Target, an AtuA-like ferredoxin-fold domain-containing protein from Geobacillus: MKAKLYDLAHCRAGDKGNTLILSLIPFQEKDYPLLCRAVTPEKVKDHLCDIVKGDIVRYELPNIAALQFVCHHALDGGVTTSLALDPHGKTLSYALLGMEIDISDCV

Starting design, a 73-residue minibinder: DYALANKSLEQIRAAFVELMRMMGRPDATVVVEEGEADLPDEDGRWRRYRVANVYIYDGNEVQLIQLPKRPLN

Predicted structure:
Amino acid sequence: MKAKLYDLAHCRAGDKGNTLILSLIPFQEKDYPLLCRAVTPEKVKDHLCDIVKGDIVRYELPNIAALQFVCHHALDGGVTTSLALDPHGKTLSYALLGMEIDISDCV
Amino acid sequence: DYALANKSLEQIRAAFVELMRMMGRPDATVVVEEGEADLPDEDGRWRRYRVANVYIYDGNEVQLIQLPKRPLN
């Protein structure tokens, strides 16, 4: 059974900087373990690979039920330099929210 | 039960301080303030939200992340 990430969570991006941070936060705290199991850094990298060419590292902030995806190659002047000049800072967050996840594996 | 609605600004600040330490940036300064922002919802429509404004000061750079806590309309 599959769901779109935008049905389960917010995603917000930092507005500038050399390292782009994507904050993924479920609408409901009870869904945090589901996001941890389903939204792996490998799947995020595969989903965003046309936009983000560098590594993506996932960090867990369980005390606020949030996942952080940090794009380290934002410093190379590529897509994230363009996103740093975007006044809304949201292109990558919208792209991530379009990701499809398999929720049947997270019972 | 909106996930961030019941988290204090200090809980959010402490979480982002820990993030910066895990990233190898322990000297970064994190400031969190409550605010309001117009953000697009899942339908692409703009809504007004109560937000936590997370400012990260790391060297000569500052970054803002606006985390919605609850819709206001």

The site spans the target's sheet and nearby loops. The binder's first helix lies against target Y59, L61, I64, Q68 and V70, its third strand follows target R12 to K16, and its N-terminal loop meets target I25 to E29. All structures and binding changes here are computed by a structure prediction model, not measured. Each mutant is compared with the reference, the best design so far.

Binder L4 touches target I25 and I64, while helix residue L19 touches target Y59, L61 and Q68. What do L4M and L19Y do?

Prediction: Modelled affinity is about unchanged. Both positions keep their partners, and Y19 adds a hydrogen bond to target Q68. The third strand loses hydrogen bonds, perhaps offsetting it.

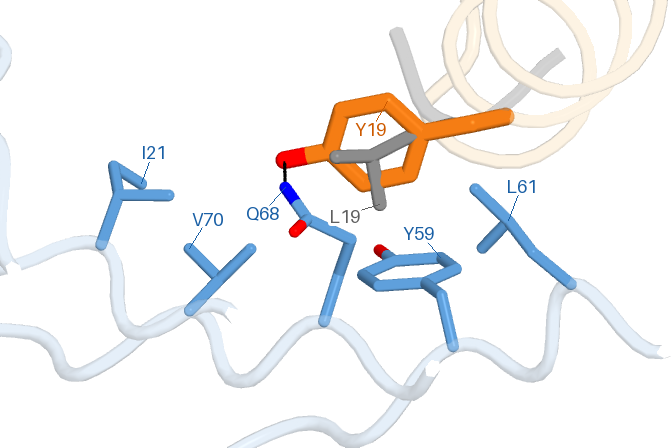
L19Y near target Y59, L61 and Q68, with the old side chain gray, the new one orange and target residues blue. Throughout, dashed lines are the polar contacts of just the one model drawn; the discussion ignores those that don't recur across predictions.

Binder loop residue E42 grazes target Y6 and F27. What follows from E42R?

Prediction: The mutant roughly ties with the reference in silico. R42 rests against target F27, with no evident benefit.

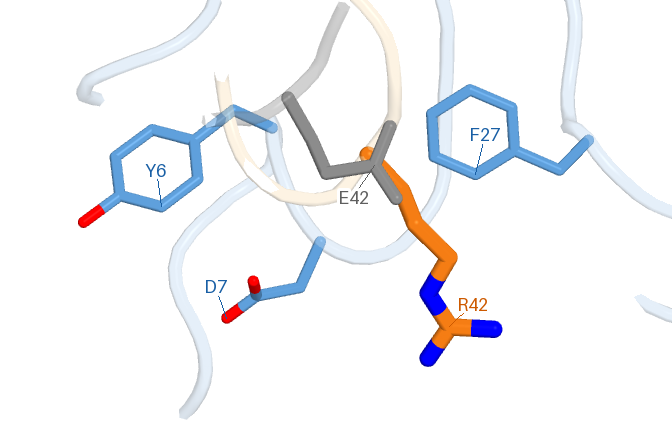
E42R near target Y6 and F27, with the old binder overlaid on the new pose.

Binder helix residue M23 contacts target Y59 and V70, and strand residue E61 hydrogen-bonds to target N18. How does M23R with E61L fare?

Prediction: Predicted affinity decreases sharply. R23 keeps its neighbours and bonds to target Q68, while L61 gives up target N18 and meets K16. Charge in a nonpolar patch or the lost hydrogen bonds could be responsible.

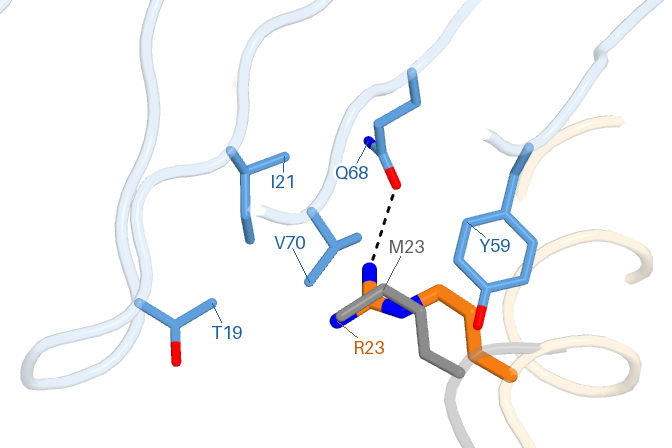
M23R beside target Y59, Q68 and V70.

Binder L19 sits against target Y59, L61 and Q68. What does L19F do alone?

Prediction: It is expected to make little difference, although the ring also reaches target I21 and V70.

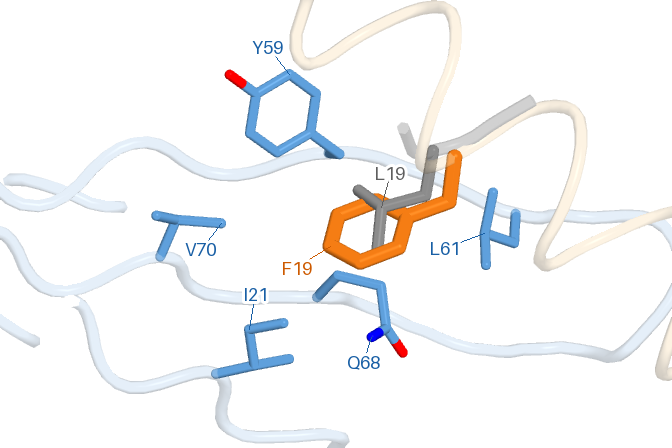
L19F among target I21, Y59, L61, Q68 and V70.

Binder L19 and M23 both lean on target Y59. What happens with L19D and M23E?

Prediction: The pair is expected to hurt badly, and the binder cannot be placed reliably. Burying two carboxylates against a largely nonpolar surface is probably too costly.

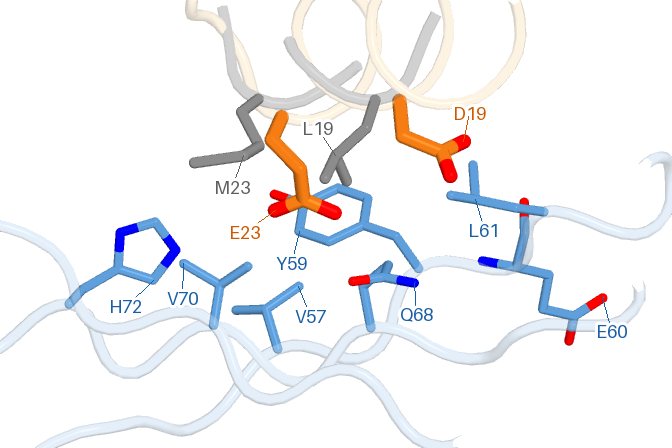
L19D and M23E laid onto the earlier pose, near target Y59, L61 and V70.

Binder loop residue K7 forms a salt bridge with target E29, and strand residue V62 brushes target D15 and K16. What about K7F with V62D?

Prediction: Computed affinity holds about level. F7 lies against target E29, N63, I64 and A65, possibly compensating for the salt bridge, while D62 stays peripheral.

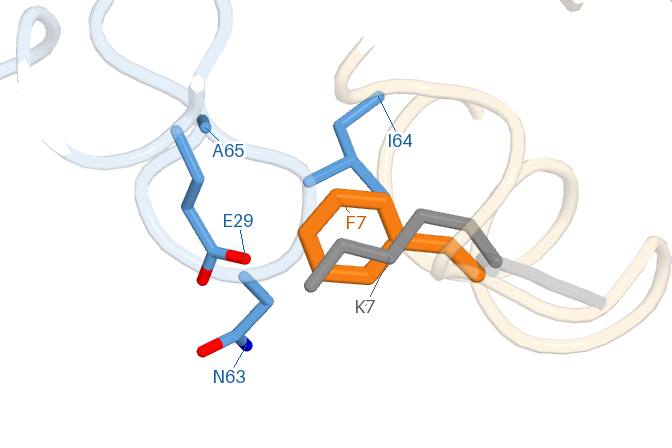
K7F beside target E29, N63, I64 and A65.

Binder L39, in the first strand, contacts target R12. What does L39M change?

Prediction: It is expected to enhance affinity, and this mutant replaces the start as the reference. M39 touches target H10 as well as R12, and binder Y49 also meets H10. A flexible, unbranched chain may fit better here.

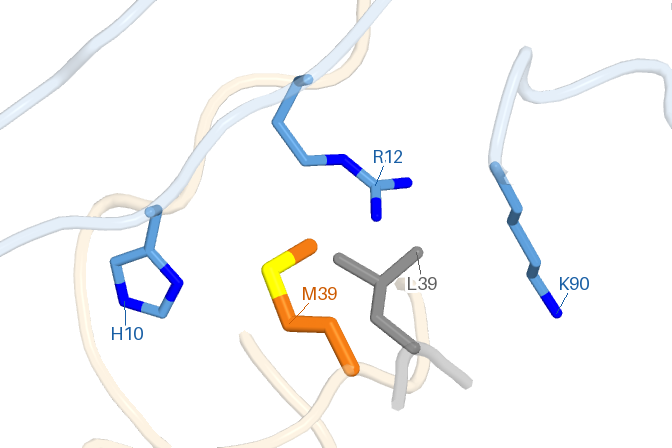
L39M near target H10 and R12.

Binder Y2 now only skims target H10 and F27, and helix residue A15 touches target L61 and I64. How do Y2L and A15L perform?

Prediction: The mutant greatly underperforms in silico. L2 meets target F27, and L15 contacts target N63 and I64. The binder's A3 backbone hydrogen bond and K7 salt bridge disappear, suggesting that one or both substitutions displace the N-terminal loop.

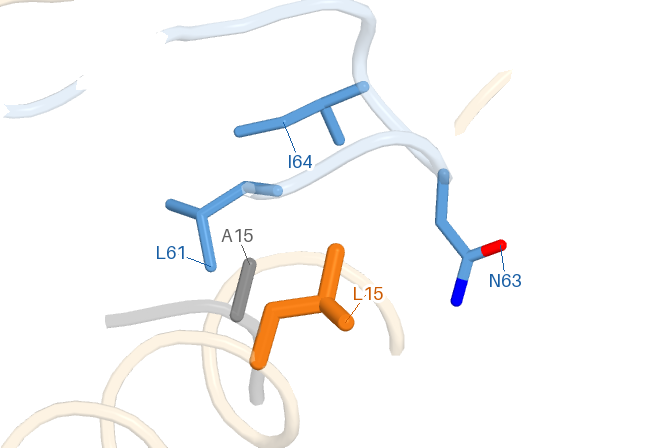
A15L beside target L61, N63 and I64.

On the binder's helix, F16 covers target L61, I64 and Q68, and M23 covers target Y59 and V70. What results from F16A with M23F?

Prediction: Predicted affinity decreases steeply, leaving no trustworthy pose. Removing one ring may leave a cavity, and adding the other may cause crowding.

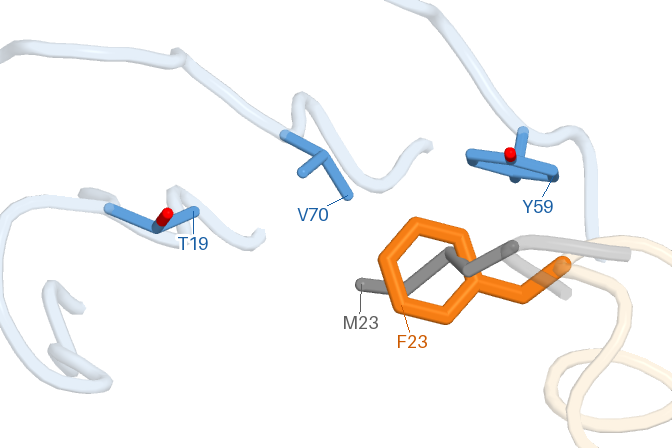
M23F near target Y59 and V70.

Binder L19 now contacts target I21, Y59, L61 and Q68, and binder E42 rests on target F27. What do L19F and E42R do together?

Prediction: They are expected to help, and both join M39 in the reference. F19 adds target V70, R42 keeps target F27, and binder K7 and Y49 hydrogen-bond to target N63 and H10, respectively. Each substitution is neutral alone in the starting design, so the gain seems to depend on their pairing or on M39.

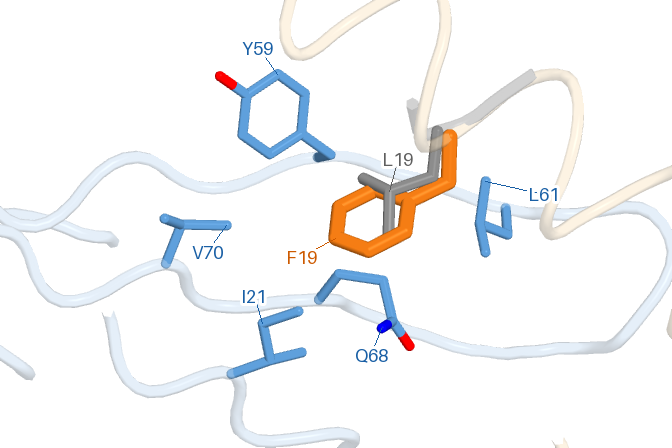
L19F against target I21, Y59, L61, Q68 and V70.

Binder M23 touches target Y59 and V70, and binder M39 touches target R12. What is the effect of M23H with M39G?

Prediction: The pair is expected to reduce affinity severely, and the pose becomes uncertain. Histidine is more polar and glycine has no side chain, so packing may suffer at either position.

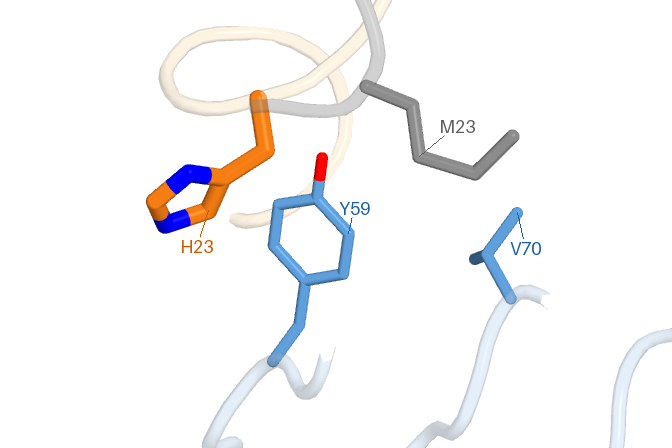
M23H beside target Y59 and V70.

Binder A3 pairs with the backbone of target F27, while third-strand I65 contacts target G14 and I21. How do A3S and I65V compare?

Prediction: The mutant underperforms in silico. S3 keeps the pairing and adds a hydrogen bond to target P26, but V65 scarcely reaches the target. Lost packing plausibly outweighs the new bond.

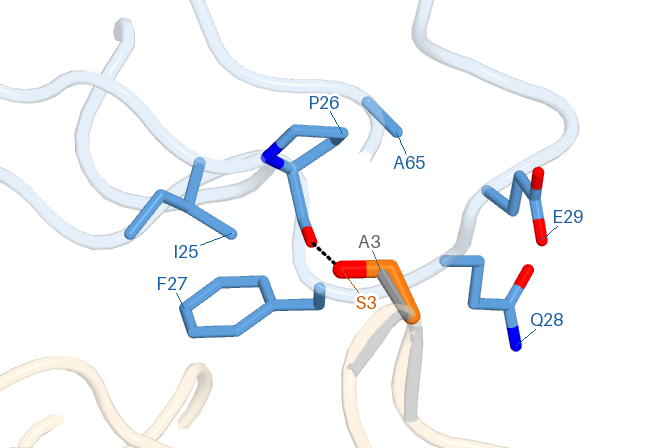
A3S near target P26, F27, Q28 and E29.

Binder M39 lies on target R12, whereas second-strand V51 has no consistent target partner. What comes of M39F with V51A?

Prediction: Predicted affinity decreases. F39 still meets target R12, but binder Y49 loses its hydrogen bond to target H10. The rigid ring may fit less well, or A51 may loosen the binder's fold.

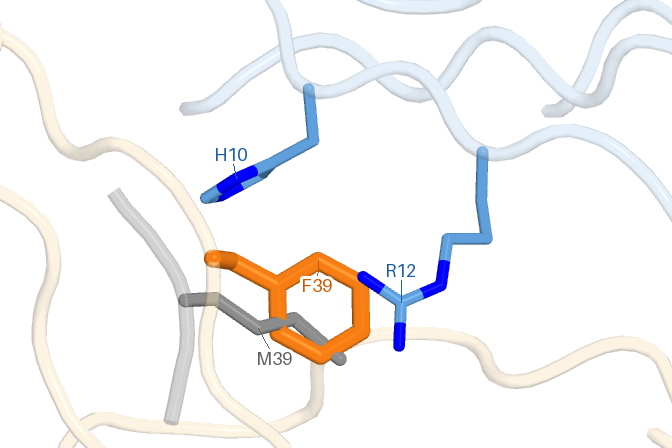
M39F beside target H10 and R12.

Binder I56, in the second strand, grazes target I21, and the backbone of binder Q66 bonds to target R12. What about I56R with Q66E?

Prediction: They are expected to hurt greatly, and no dependable pose emerges. Glutamate might seem suited to target R12, but either new charge could disturb the binder's sheet or its docking.

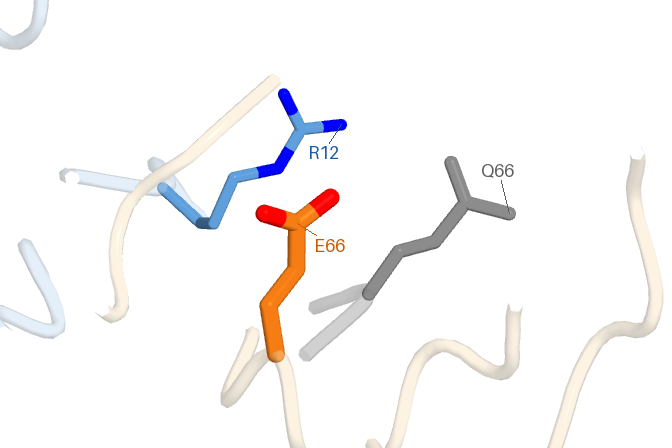
Q66E laid onto the earlier pose, near target R12.

Binder A15 touches target I64, and binder F19 fills the patch around target Y59 and L61. What do A15F and F19N do?

Prediction: The mutant underperforms by a wide margin in silico, with no reliable placement. Asparagine probably covers the patch poorly, and position 15 may lack room for a ring.

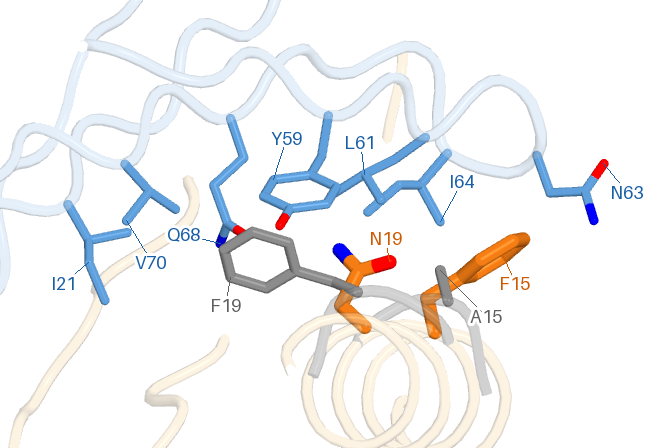
A15F and F19N near target Y59, L61, I64 and V70.

Binder D41, in the first strand, makes only glancing contact with target F27. How does D41W fare?

Prediction: It is expected to reduce affinity substantially. W41 lies against target F27, while binder F16 loses target L61 and binder Y49 loses its bond to target H10. Other contacts form, so the contacts do not explain so large a drop.

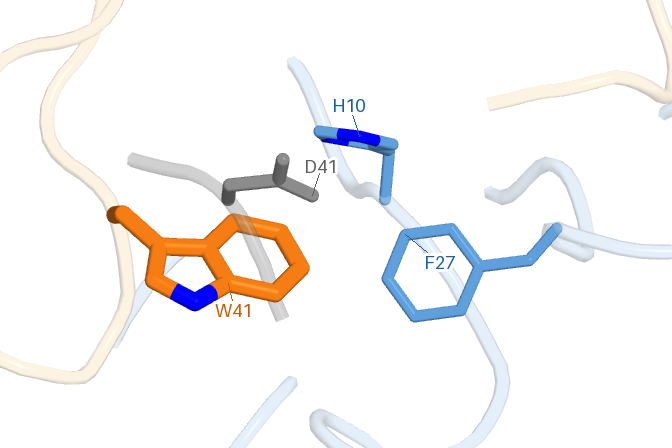
D41W near target H10 and F27, with the old binder overlaid on the new pose.

Binder Y2 hardly reaches target F27, and third-strand Q63 touches target G14. What happens with Y2E and Q63E?

Prediction: Predicted affinity increases, and the mutant becomes the reference. E2 hydrogen-bonds to target H10, and E63 adds contact with target K16, though it also approaches the negative target D15. Acidic groups may suit the histidine and lysine, but neither substitution can be credited separately.

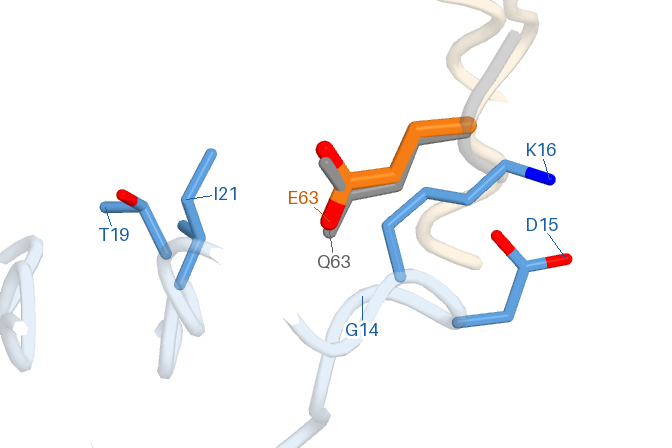
Q63E beside target G14, D15 and K16.

The best design overall carries Y2E, L19F, L39M, E42R and Q63E, and far outperforms the start in silico: DEALANKSLEQIRAAFVEFMRMMGRPDATVVVEEGEADMPDRDGRWRRYRVANVYIYDGNEVELIQLPKRPLN

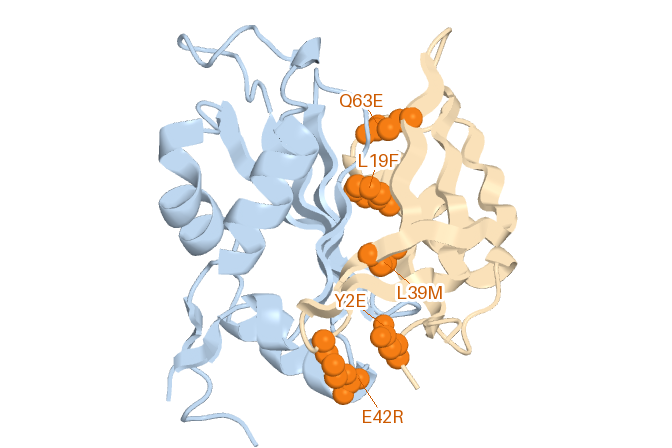
The final complex, with the target pale blue, the binder pale orange and side chains that differ from the start as orange spheres.

The predictions favor a nonpolar helix face, with binder F16, F19, M22 and M23 covering the patch around target Y59, L61, I64 and V70, and a small alanine at position 15. They favor flexible methionine at binder 39 beside target R12, and isoleucine at 65 against target G14 and I21. Backbone hydrogen bonds from binder A3, L64 and Q66 hold target F27, D15 and R12. At the edges, the favored design has R42 on target F27 and a pair of glutamates, at 2 and 63, near target H10 and K16.

The predictions disfavor tryptophan at binder 41. Judging only from paired substitutions, they also disfavor charged or small polar residues on the helix face, extra bulk at 15, and shorter side chains at 16, 39 or 65. An added contact alone is a poor guide to predicted affinity, especially when existing ones are lost.